Client: What surface does this minibinder cover on the bacterial ribosomal protein S18 acetylase RimI?

The target is: MDQISFRREVRESDVGEVRRLAEATGFFSTPEVEVAGELVLERLGKGPASGYHFLLAENYRGEVLGYSCFGPIPCTRFSFDLYWIIVHPQTQGLGLGKRLMAASEAQIATLGGTRAYIETSSQSLYHPTRRFYERCGYTLEAVLKDFYAPGDDKHIYCKSW

The 69-residue starting binder is: MSNERFERLVELARAILEFIRSGSASFPTLYKLFEAFLRLVERNVLTDEEREVLYRFAEEMWEAMRKRR

The two are predicted to dock like this:
Amino acid sequence: MDQISFRREVRESDVGEVRRLAEATGFFSTPEVEVAGELVLERLGKGPASGYHFLLAENYRGEVLGYSCFGPIPCTRFSFDLYWIIVHPQTQGLGLGKRLMAASEAQIATLGGTRAYIETSSQSLYHPTRRFYERCGYTLEAVLKDFYAPGDDKHIYCKSW
Amino acid sequence: MSNERFERLVELARAILEFIRSGSASFPTLYKLFEAFLRLVERNVLTDEEREVLYRFAEEMWEAMRKRR
Repeated sequence: MDQISFRREVRESDVGEVRRLAEATGFFSTPEVEVAGELVLERLGKGPASGYHFLLAENYRGEVLGYSCFGPIPCTRFSFDLYWIIVHPQTQGLGLGKRLMAASEAQIATLGGTRAYIETSSQSLYHPTRRFYERCGYTLEAVLKDFYAPGDDKHIYCKSW
Repeated sequence: MSNERFERLVELARAILEFIRSGSASFPTLYKLFEAFLRLVERNVLTDEEREVLYRFAEEMWEAMRKRR
């Protein structure tokens, strides 16, 4: 656990790695797991032109214990979306999520981004997710009331640098 | 290469439809899945026929989601 490195190069094996990681959390539906794999395939096939950038947290054995997927928001000059950030349940409480977020933000900055946006729901199910974003220095930028359903607001978090 | 991508997108569309029809998905999850699906359709090089098939799946997803409201 202490020997975690962050890899930017996406490999064919990562299709399986991100699917396995998403499954291991228990939070994602089958189609969400499939989307995770499809985004890796997009990156493999098109490189940076896919608009998907990855950062994979590996231990010294090459096991992927977390990853993020992010990309520039079309028709904006400096804004990025953070599409996915997932850490293995066995690493929870070890700070890997916060480290992965910081590494992702550093890569966004390298790509010319000055801000990152993350969307979530106001529902209680997502409270731990919202707390995680806040601990990473994100602030609630917008609330779109009743966006998903009555009482289920869309929350947009943002961090700039 | 586009045929292989088309077949995987069809499989994804069927999985999303099954998930919607199961009744277990939250609206935030369905919104993200639908958005991701449309982005994948728009960003791939597909024939007009392939794209039309995938948009028909999107219409089925819309109808299935509407019935949940």

Consultant: Two binder helices lie against a glutamate-rich target helix with exposed hydrophobic side chains, and the second also reaches an aromatic loop. The structures, and every gain or loss in binding, are computed rather than measured. Each variant is built on the reference, the best design so far, and its mutations carry forward only if it replaces that reference.

Client: Binder P28 rests on target S121 and Y148, and binder R39 on target Y52. What happens to affinity with P28L/R39I?

Consultant: Predicted affinity falls sharply. No reliable bound arrangement emerges, so contacts cannot show which mutation is responsible.

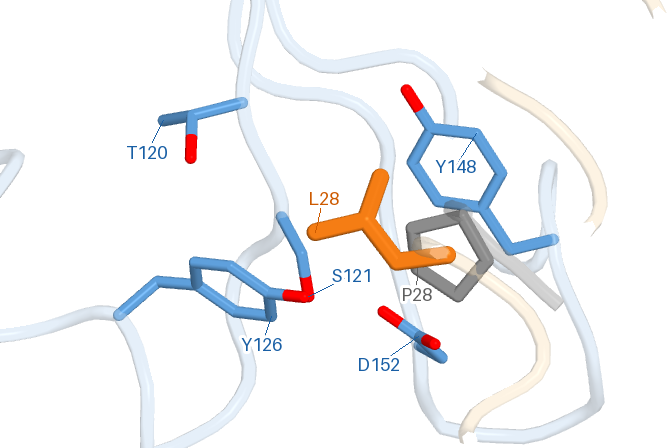
P28L near target S121, Y126 and Y148, with the old side chain gray, the new one orange and target residues blue. In every panel, a dashed line is a polar contact in that particular model; the discussion ignores those that don't recur across predictions.

Client: Binder L12, T29 and L40 touch target V35, E32 and E42, respectively. Would L12K/T29V/L40F bind better or worse?

Consultant: Much worse than the reference, by prediction, with no convincing placement. One possible cost is putting a charged lysine against hydrophobic target V35.

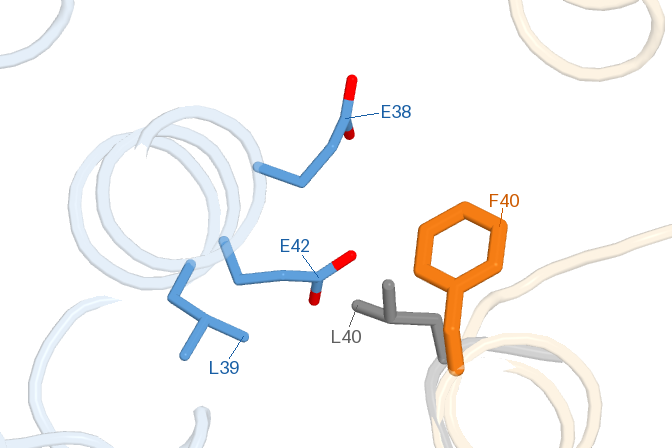
L40F, overlaid on the earlier design's pose, near target E38, L39 and E42.

Client: Binder A15 grazes target P31, and binder K32 grazes target E119. Does A15S/K32F reduce affinity?

Consultant: No, predicted affinity increases, and this becomes the reference. Binder F32 lies against target E32, V35 and W84, while binder S15 only brushes the surface. The phenyl ring plausibly fills a hydrophobic patch, though neither mutation is tested alone.

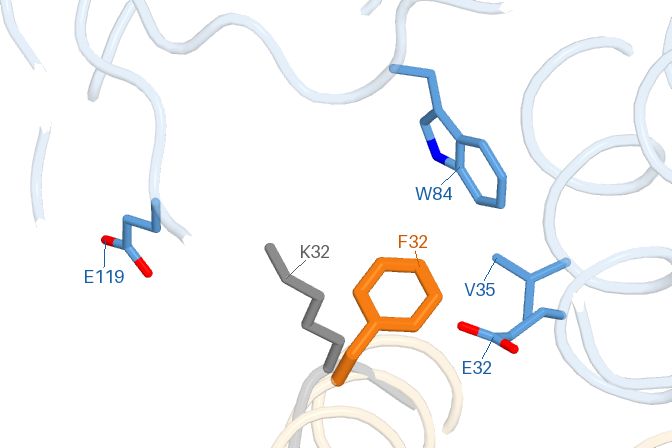
K32F with target E32, V35, W84 and E119.

Client: Binder R5 forms salt bridges with target E38 and E42, binder E11 skims target E34, and binder L12 covers target P31, E34 and V35. How does R5M/E11S/L12S stack up?

Consultant: Far behind the reference in modelled binding, and its position is uncertain. Removing both a complementary charge and a hydrophobic side chain may unseat the first helix.

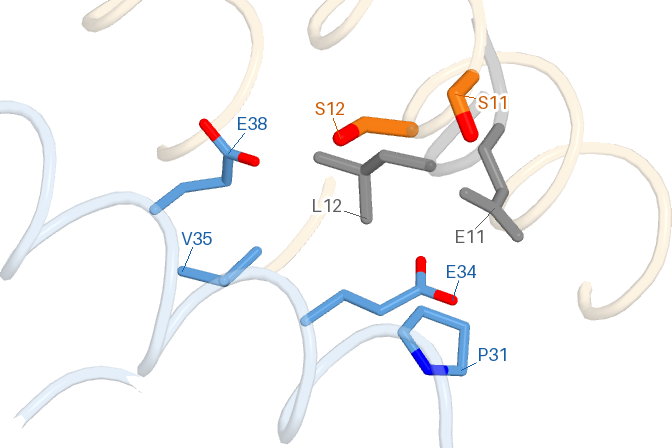
L12S and E11S with target P31, E34, V35 and E38.

Client: Binder R8 pairs with target E38 and touches L41 there; binder F27 meets target Y148 and A149. What does R8Y/F27I do to affinity?

Consultant: Computed affinity drops steeply, leaving no dependable complex to inspect. Tyrosine cannot supply arginine's salt bridge, which may be part of the cause.

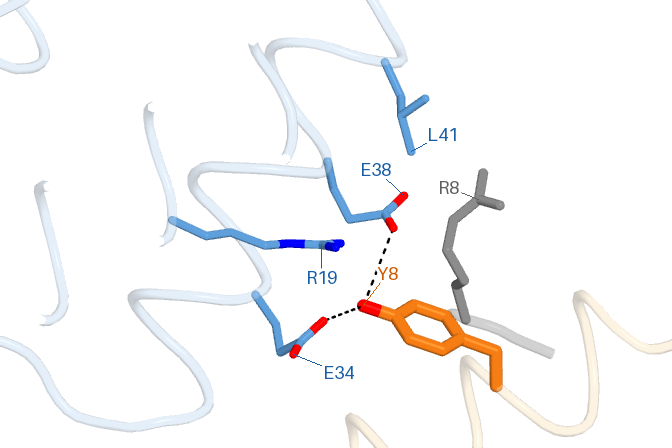
R8Y with target E34, E38 and L41.

Client: Binder S15 lightly touches target T30, P31 and E34, and binder F19 covers target S29 and P31. Would S15A/F19K bind better or worse?

Consultant: Worse than the reference, as modelled. Binder A15 sits against target P31, but binder K19 keeps only target S29, and binder L12 and L40 lose some packing. Losing aromatic cover over the proline is a plausible cost.

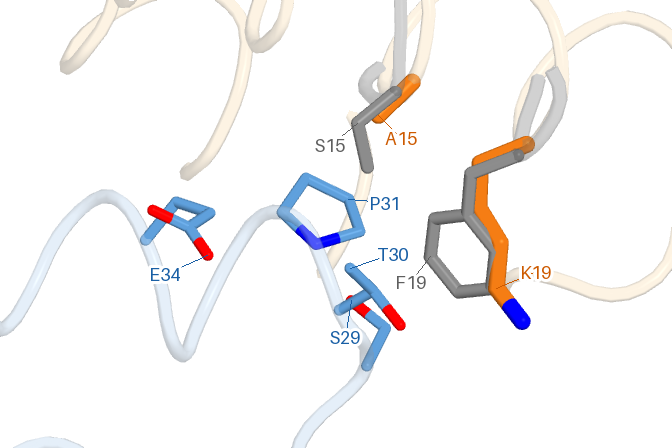
F19K and S15A with target S29, T30, P31 and E34.

Client: Binder L9 just reaches target E38, while binder L33 nestles against target P31 and E32. Does L9V/L33Y reduce affinity?

Consultant: Yes, predicted affinity decreases greatly, with no well-defined docking. Tyrosine may be too bulky for the leucine's space, although L9V could also disturb the binder's own packing.

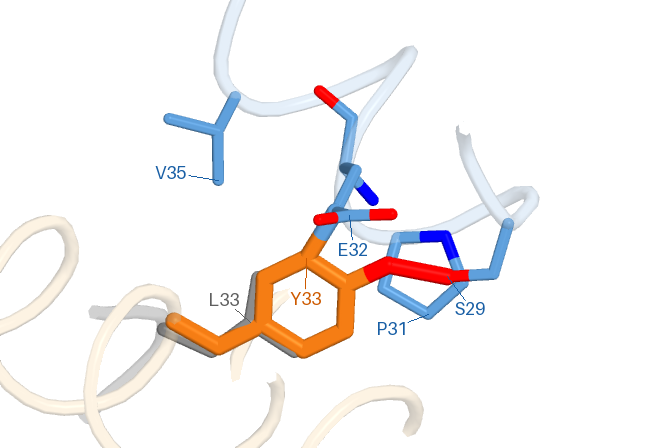
L33Y with target S29, P31, E32 and V35.

Client: Binder S15 has only glancing contacts around target P31, as binder R39 now does with target Y52. How does S15P/R39I compare?

Consultant: It is predicted to trail far behind, without a trustworthy placement. Those faint contacts explain little, but a proline inside the first helix probably distorts its backbone.

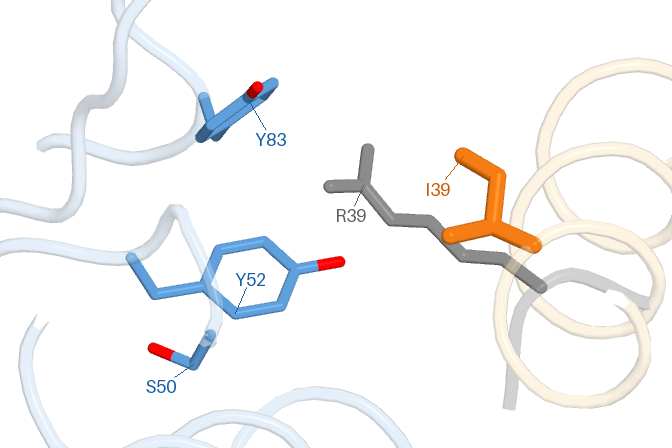
R39I, overlaid on the earlier design's pose, near target S50, Y52 and Y83.

Client: Binder L12 covers target P31, E34 and V35, and binder R39 skims target Y52. What happens to affinity with L12A/R39L?

Consultant: Expected affinity falls a long way, and the bound geometry is unresolved. Alanine may be too short to cover the leucine's patch, though R39L could contribute.

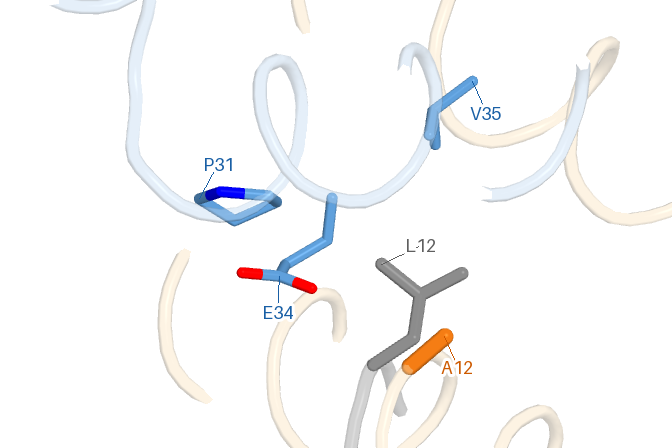
L12A with target P31, E34 and V35.

Client: Binder R8 engages target E38 and L41, and binder L33 meets target P31 and E32. Would R8N/L33F bind better or worse?

Consultant: Far worse in the predictions, with no credible arrangement on the target. The lost charge, or crowding by an aromatic ring at binder position 33, could each explain it.

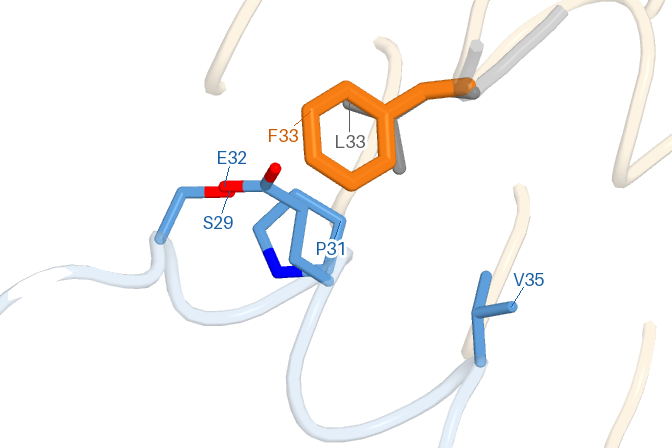
L33F, overlaid on the earlier design's pose, near target P31, E32 and V35.

Client: Binder T29 touches target E32, and binder Y31 lies against target F147 and Y148. Does T29S/Y31H reduce affinity?

Consultant: No, computed affinity increases, making this the reference. Binder S29 hydrogen-bonds to target E32, while binder H31 keeps both aromatic neighbours. Serine may present its hydroxyl to the carboxylate more easily, but either mutation could supply the gain.

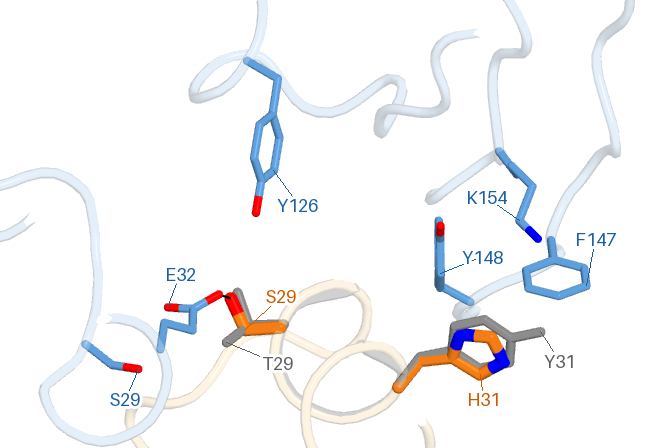
Y31H and T29S with target E32, Y126, F147 and Y148.

Client: Binder F32 contacts target E32, V35 and W84, and binder N44 hydrogen-bonds to target E42. How does F32H/N44D stack up?

Consultant: Far behind the reference in predicted binding. Binder H32 retains only target W84, and binder D44 puts a negative charge beside target E42. Reduced hydrophobic packing and repulsion probably both hurt.

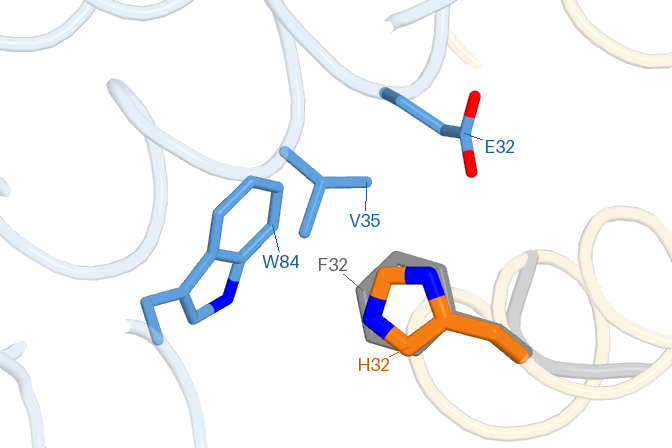
F32H with target E32, V35 and W84.

Client: Binder F32 occupies that same patch, binder R39 grazes target Y52, and binder L40 leans on target E38 and E42. What happens to affinity with F32E/R39K/L40Q?

Consultant: Modelled affinity falls sharply. Binder E32 makes no lasting contact, and binder K39 still only grazes. Binder Q40 gains a hydrogen bond to target E42, while binder N44 loses its own. Glutamate likely suits the ring's hydrophobic, acid-edged site poorly.

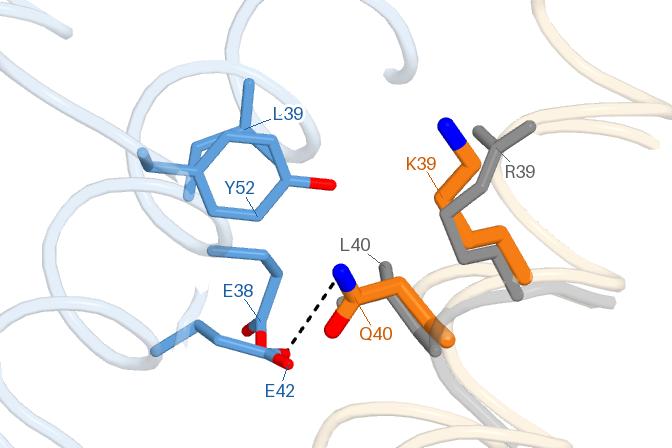
L40Q and R39K with target E38, E42 and Y52.

Client: Binder L12 now rests on target P31 and V35, with binder R39 at the edge of target Y52. Would L12M/R39E bind better or worse?

Consultant: Worse than the reference, by prediction. Binder M12 touches target E34, V35 and E38 but leaves the proline, and binder E39 stays peripheral. Leucine's branched shape may fit better, or added negative charge may be unwelcome on this acidic surface.

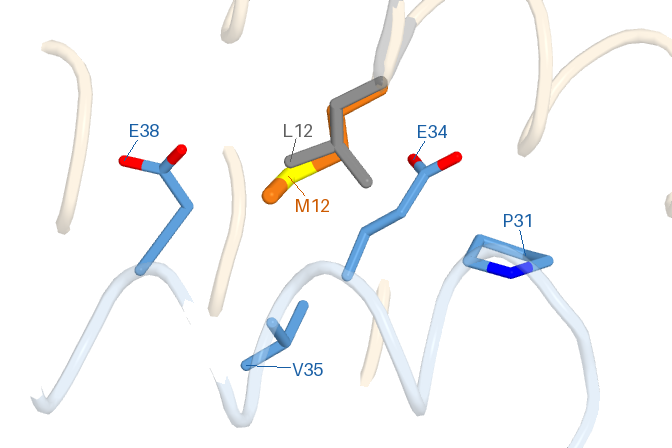
L12M with target P31, E34, V35 and E38.

Client: Binder E11 has no persistent contact, binder F27 meets target Y148 and A149, and binder P28 touches target S121, Y126, Y148 and D152. Does E11S/F27N/P28S reduce affinity?

Consultant: No, predicted affinity increases, and all three enter the reference. Binder N27 hydrogen-bonds to target D152, and binder S28 and S26 to target Y126. Contact with target Y148 survives, and binder S11 brushes target E34. Small polar side chains seem to satisfy the polar groups here, though individual contributions are unresolved.

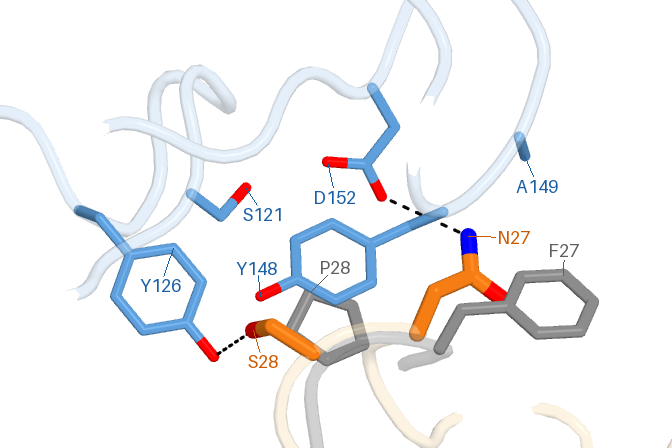
P28S and F27N with target Y126, Y148 and D152.

Client: Binder R5 pairs with target E38 and E42. Binder R43 hydrogen-bonds to target S50's backbone and, through its own backbone, to target K46, whose positive charge is close by. How does R5K/R43A compare?

Consultant: It is predicted to move ahead and becomes the reference. Binder K5 keeps both salt bridges, binder A43 keeps the backbone bond to target K46, and binder N44 gains a hydrogen bond to that lysine. Relieved repulsion may outweigh losing target S50, though R5K could also help.

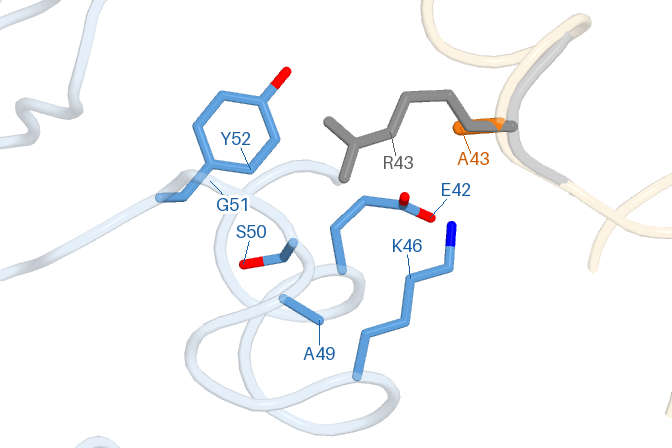
R43A with target E42, K46, S50 and Y52.

Client: Which design is best overall?

Consultant: That one, predicted to bind far better than the start, with a confidently modelled interface. It carries R5K/E11S/A15S/F27N/P28S/T29S/Y31H/K32F/R43A.

Its sequence is: MSNEKFERLVSLARSILEFIRSGSASNSSLHFLFEAFLRLVEANVLTDEEREVLYRFAEEMWEAMRKRR

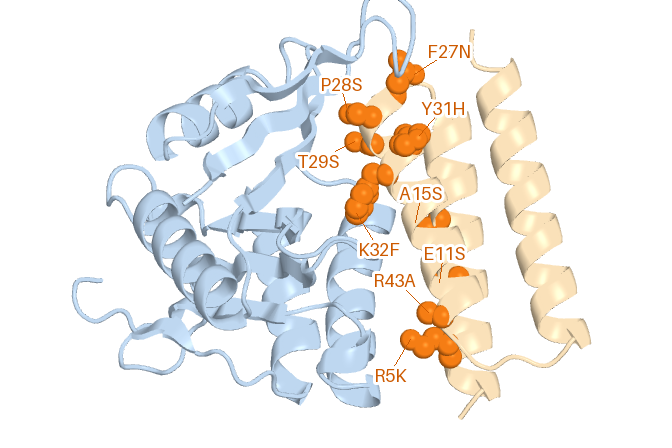
The whole final complex, with the target pale blue, the binder pale orange and side chains that differ from the start as orange spheres.

Client: What does this target want from a binder?

Consultant: Since the mutations come in groups, preferences at single positions are inferences. The predictions favor a hydrophobic centre, with binder L12, I16, F19, L33 and A36 covering target P31 and V35, and binder F32 reaching target W84. Beside it, they favor positive charges at binder positions 5 and 8 facing the target's E38/E42 patch, with binder L40 packed alongside.

At the edges, they favor compact hydrogen-bonding side chains: binder S26, N27, S28 and S29 around target Y126, D152 and E32, binder S15 at target E34, and binder N44 at target E42 and K46. A histidine ring at binder position 31 suits target F147 and Y148, and a small neutral residue suits binder position 43.

On the binder, the predictions argue against replacing L12, removing the charge at 5 or 8, or putting lysine at 19, polar residues at 32, aromatics at 33 or proline in the middle of a helix. Every variant altering binder R39 also loses ground, though its faint contact does not explain why. Above the target's glutamates, as at binder positions 32 and 44, they favor keeping acidic side chains away.